User: The target is a type II toxin-antitoxin system RelE/ParE family toxin from Sedimentibacter sp.

Target sequence: MTMKISILRLAKDDLKEIHIHLSGFGEKPSEKFRESFKKFCTNVKDNPPMYGQYKYNPVYRKAVILYDYLIFYQVDEDNNTVKIYRVLHGKRNTENFI

Starting antibody Fv, numbered sequentially along each chain: VH: DVQLQESGPSLVKPSQTLSLTCSVTGDSITSGFWSWIRKFPGNRLEYMGYVSYLGNIFYNPSLKSRISITRDTSKNQYYLDLNSVTTEDTATYYCANEPGSYWGQGTLVTVSA VL: DIVLTQSPATLSVTPGNSVSLSCRASQSVVDFVHWYQQKSHESPRLLIKATDELVSGIPSRFSGSGSGTDFTLSINSVETEDFGMYFCQQIGRYPLTFGGGTKLEIK

All structures and binding outcomes here are computed predictions, not laboratory measurements.

What does H:P99G/L:L96F do? Heavy-chain H:P99 rests on the target's G24, and light-chain L:L96 on its F25.

Model: It is expected to reduce affinity sharply, and no reliable pose emerges. A larger ring may crowd F25, or glycine may loosen CDR-H3.

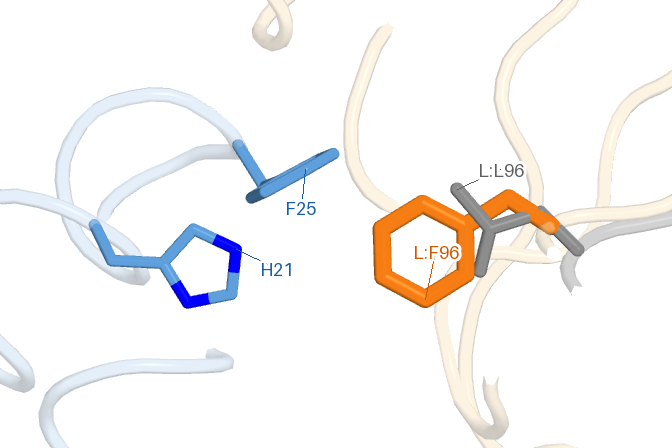
L:L96F near H21 and F25, with the old side chain gray, the new one orange and target residues blue. These views use one predicted model apiece and draw its polar contacts as dashes; the description keeps to bonds found in a majority of the models.

User: And H:F33L/L:Y94S? H:F33 packs against E17 and H21, L:Y94 against H21 and H89.

Model: This scores far below the start, with no trustworthy placement. Removing both aromatic rings probably leaves H21 poorly covered.

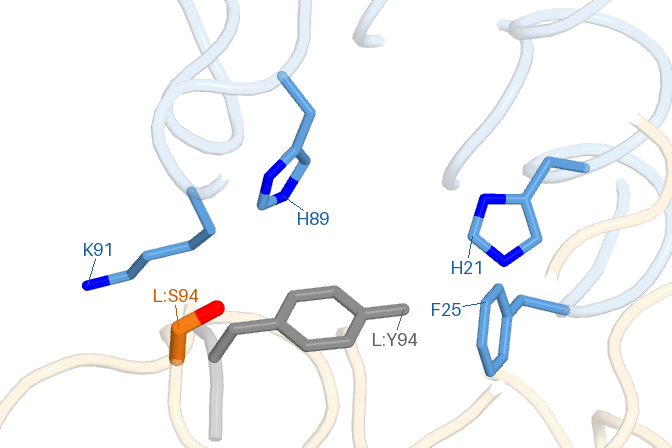
L:Y94S, overlaid on the earlier pose, with H21, F25, H89 and K91.

User: What about H:F33Y/L:Y94M, at those same positions around H21?

Model: The modelled interaction gets much weaker, and the pose is uncertain. Either the added hydroxyl or the loss of L:Y94's ring could be responsible.

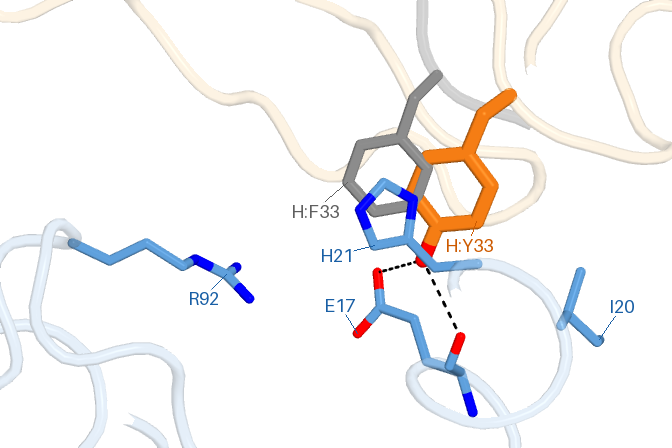
H:F33Y with E17, I20, H21 and R92.

User: How does L:G92Y/L:R93K fare? In CDR-L3, L:G92 grazes Y67 and L:R93 forms a salt bridge with D68.

Model: It comes out far behind in the prediction, without a dependable pose. Lysine preserves the charge, so the bulky tyrosine is a plausible, unproven culprit.

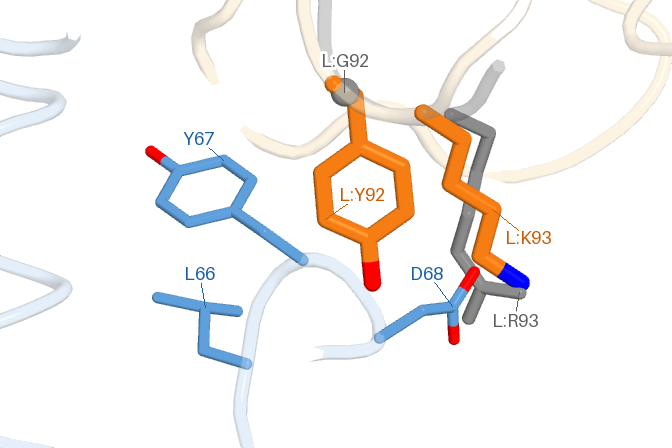
L:G92Y/L:R93K with L66, Y67 and D68.

User: And H:N56L/L:R93K/L:L96Q? The original residues contact R92, D68 and F25, respectively.

Model: These substitutions are predicted to diminish binding greatly. The placement is unreliable, though a polar glutamine beside F25 may sacrifice hydrophobic packing.

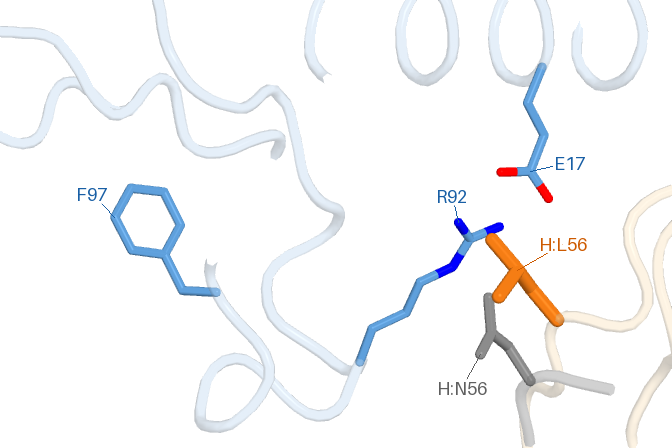
H:N56L with E17, R92 and F97.

User: What happens with H:L54R/H:P99S? H:L54, in CDR-H2, lies against E17, and H:P99 against G24.

Model: The pair is expected to enhance affinity and becomes the working design. H:R54 forms salt bridges with D14 and E17 and a hydrogen bond to D13's backbone, while H:S99 still meets G24. Arginine probably suits this acidic patch better than leucine, despite the target's nearby R86.

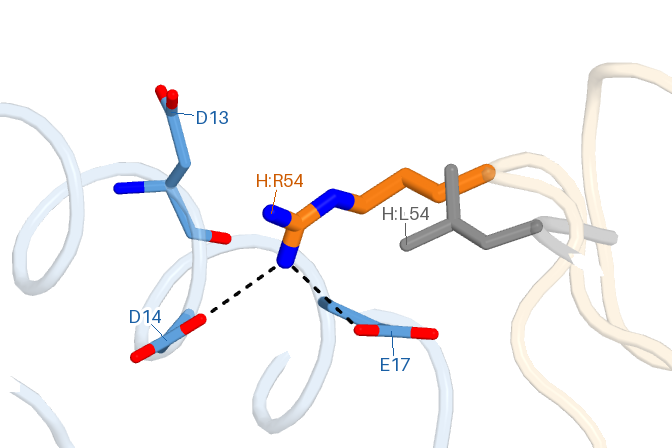
H:L54R with D13, D14 and E17.

User: Next is H:S99G/L:F32L/L:R93S. H:S99 touches G24, L:F32 packs on K28, P29 and K32, and L:R93 pairs with D68 but sits near the positive K91.

Model: This scores far above the working design, and all three substitutions carry forward. L:L32 lies against P29 and Y67, L:V30 and L:D31 gain packing on Y67, and L:D31 hydrogen-bonds to it. H:G99 only brushes G24 and F25, and L:S93 only K91. Smaller side chains may let CDR-L1 settle and relieve repulsion from K91, outweighing the lost D68 bridge and some heavy-chain contacts. Glycine's success here also shifts suspicion for the first round toward L:L96F.

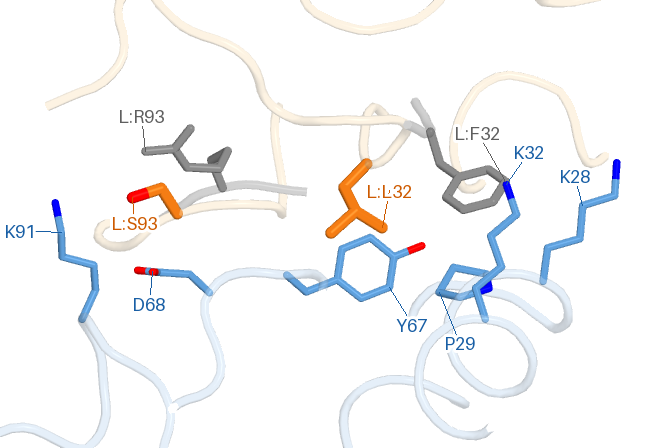
L:F32L/L:R93S with K28, P29, K32, Y67, D68 and K91.

User: And H:G99V/L:Y94N? H:G99 skims G24 and F25, while L:Y94 now hydrogen-bonds to H21 and packs on H21, K91 and R92.

Model: Predicted binding gets much weaker, and no convincing pose remains. Valine may crowd CDR-H3, and asparagine is probably too short to replace tyrosine.

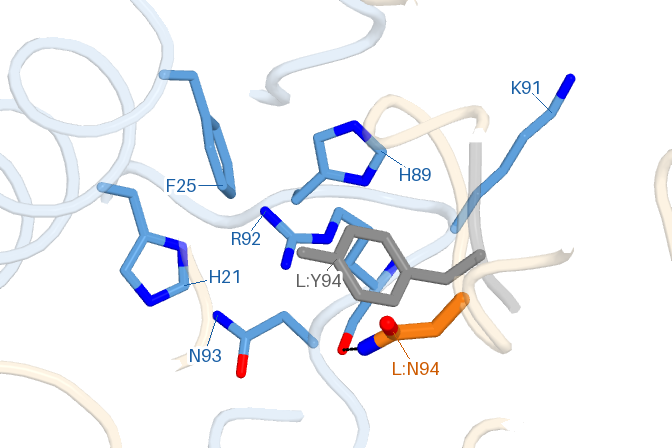
L:Y94N with H21, F25, H89, K91, R92 and N93.

User: What about H:F33M/H:Y53I? Both original rings contact E17 and I20, and H:F33 also reaches H21.

Model: It comes out behind in the prediction. H:I53 keeps the tyrosine's partners, but H:M33 retains only H21, and H:R54 sits near the like-charged R86. Although H:S52 gains a hydrogen bond to E17, methionine seems to cover this helix less well than phenylalanine.

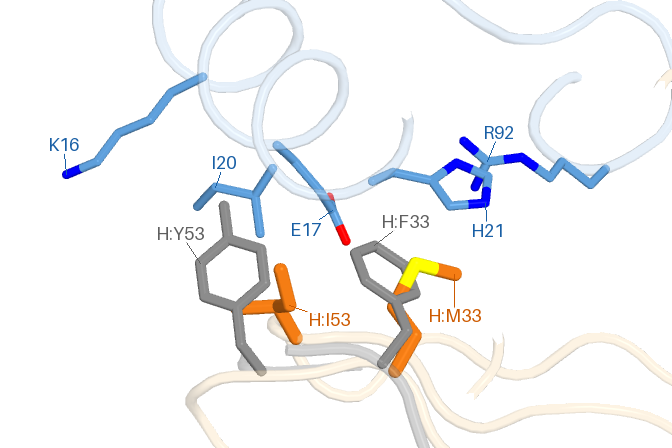
H:F33M/H:Y53I with K16, E17, I20, H21 and R92.

User: How about H:Y50W/L:Y94N? H:Y50 packs against and hydrogen-bonds to R92, which L:Y94 touches along with H21 and K91.

Model: The design scores far below the working one. H:W50 merely grazes R92, L:N94 merely grazes K91, and H:F58 loses R92 too. New hydrogen bonds to H21 and H89 form elsewhere, but apparently cannot replace the aromatic cradle around R92.

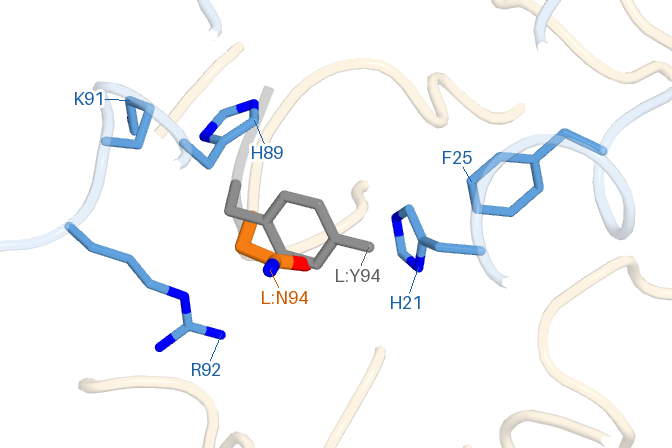
L:Y94N with H21, F25, H89, K91 and R92.

User: And L:S93K/L:Y94R? L:S93 has slight contact with K91, and L:Y94 spans H21, K91 and R92.

Model: This is expected to reduce affinity substantially. L:K93 restores a D68 salt bridge and L:R94 keeps the H21 hydrogen bond, yet L:R94, H:Y50 and H:F58 all lack contact with R92. Added positive charge probably sits badly beside K91 and R92.

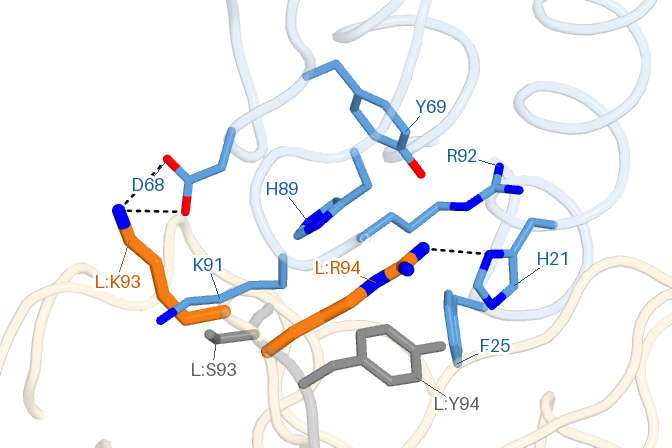
L:S93K/L:Y94R with H21, F25, D68, Y69, H89, K91 and R92.

User: What does H:E98G/L:V30I do? H:E98 leans on F25, and L:V30 on Y67.

Model: The modelled interaction gets far weaker. L:I30 reaches L66 as well as Y67, but H:G98 hardly meets F25, and H:F33 trades E17 and I20 for F25. Removing the glutamate may leave a gap that draws that ring away.

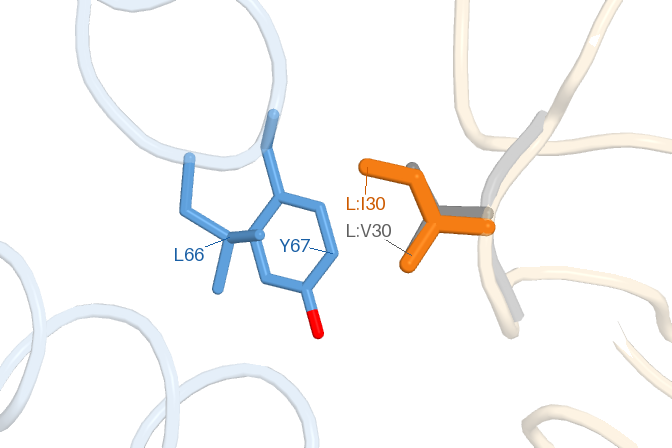
L:V30I with L66 and Y67.

User: And H:Y53E/L:G92N? H:Y53 packs on E17 and I20, while L:G92 lightly touches Y67 and H89.

Model: The pair is predicted to boost binding and joins the working design. The backbone of L:N92 hydrogen-bonds to H89, and H:E53 keeps I20 but brings a negative charge near E17. The hydrogen bond may outweigh that repulsion, though neither substitution is tested alone.

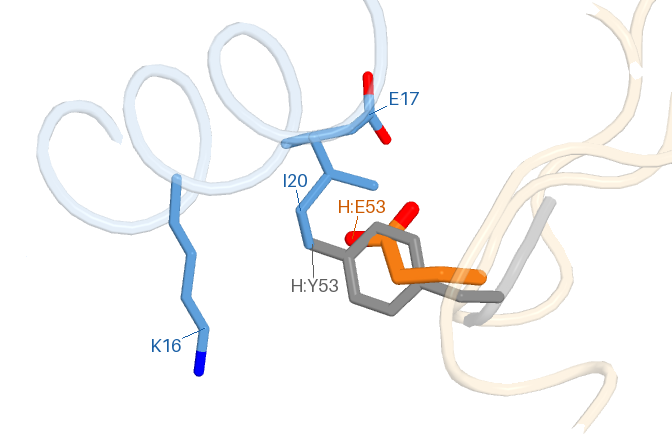
H:Y53E with K16, E17 and I20.

User: What about H:S31N/L:A50D? H:S31 just reaches I20, and L:A50, in CDR-L2, sits against P29.

Model: It comes out well behind in the prediction. Both new residues keep those partners, but L:K49 loses its packing on F25, L:E53 on G26, and L:D31 on Y67. A carboxylate against nonpolar P29 may unsettle the neighbouring loops.

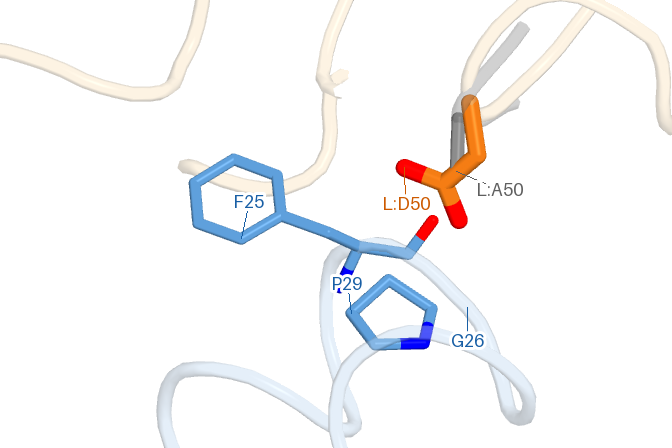
L:A50D with F25, G26 and P29.

User: And L:E53R/L:Y94H? L:E53 lies along G26, E27 and K28, hydrogen-bonding to the backbone of the latter two. L:Y94 contacts H21, H89, K91 and R92.

Model: These are predicted to diminish binding severely, leaving no credible pose. Arginine cannot accept hydrogen bonds from backbone amides as glutamate can, and histidine lacks tyrosine's reach, so either could contribute.

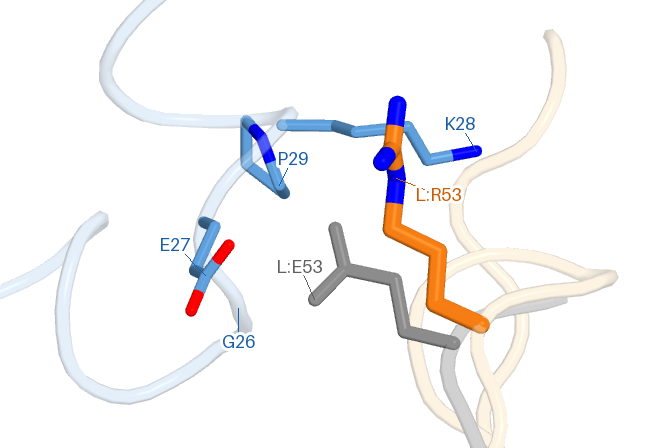
L:E53R, overlaid on the earlier pose, with G26, E27, K28 and P29.

User: Which design is best overall, and what does this target want?

Model: The best carries H:Y53E/H:L54R/H:P99G/L:F32L/L:G92N/L:R93S and scores far above the start, with a confidently modelled interface.

Final sequence: VH: DVQLQESGPSLVKPSQTLSLTCSVTGDSITSGFWSWIRKFPGNRLEYMGYVSERGNIFYNPSLKSRISITRDTSKNQYYLDLNSVTTEDTATYYCANEGGSYWGQGTLVTVSA VL: DIVLTQSPATLSVTPGNSVSLSCRASQSVVDLVHWYQQKSHESPRLLIKATDELVSGIPSRFSGSGSGTDFTLSINSVETEDFGMYFCQQINSYPLTFGGGTKLEIK

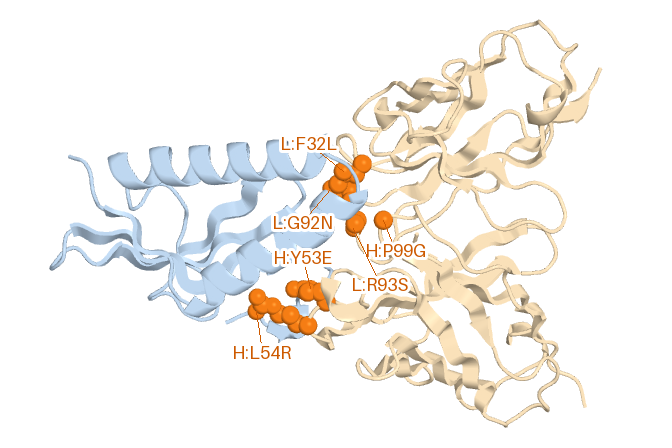
The final complex, target pale blue and binder pale orange, with side chains that differ from the start as orange spheres.

Because substitutions always come in groups, individual preferences are inferences. The predictions favor aromatic residues around H21 and R92: phenylalanine at H:33 and H:58, and tyrosine at H:50 and L:94. Every design replacing L:Y94 falls far behind. They also favor keeping H:E98, L:H34, L:K49 and L:I91 against F25, with leucine at L:96.

Around that core, they favor arginine at H:54, finally paired with D13, and acidic L:D31, L:D52 and L:E53 facing K32, K28 and the neighbouring backbone. Modest side chains suit the rest: leucine at L:32 against P29 and Y67, alanine at L:50, asparagine at L:92, serine at L:93 and glycine at H:99. They disfavor positive charge beside K91 and R92, a carboxylate against P29, and restoring the D68 salt bridge at the expense of R92 contacts.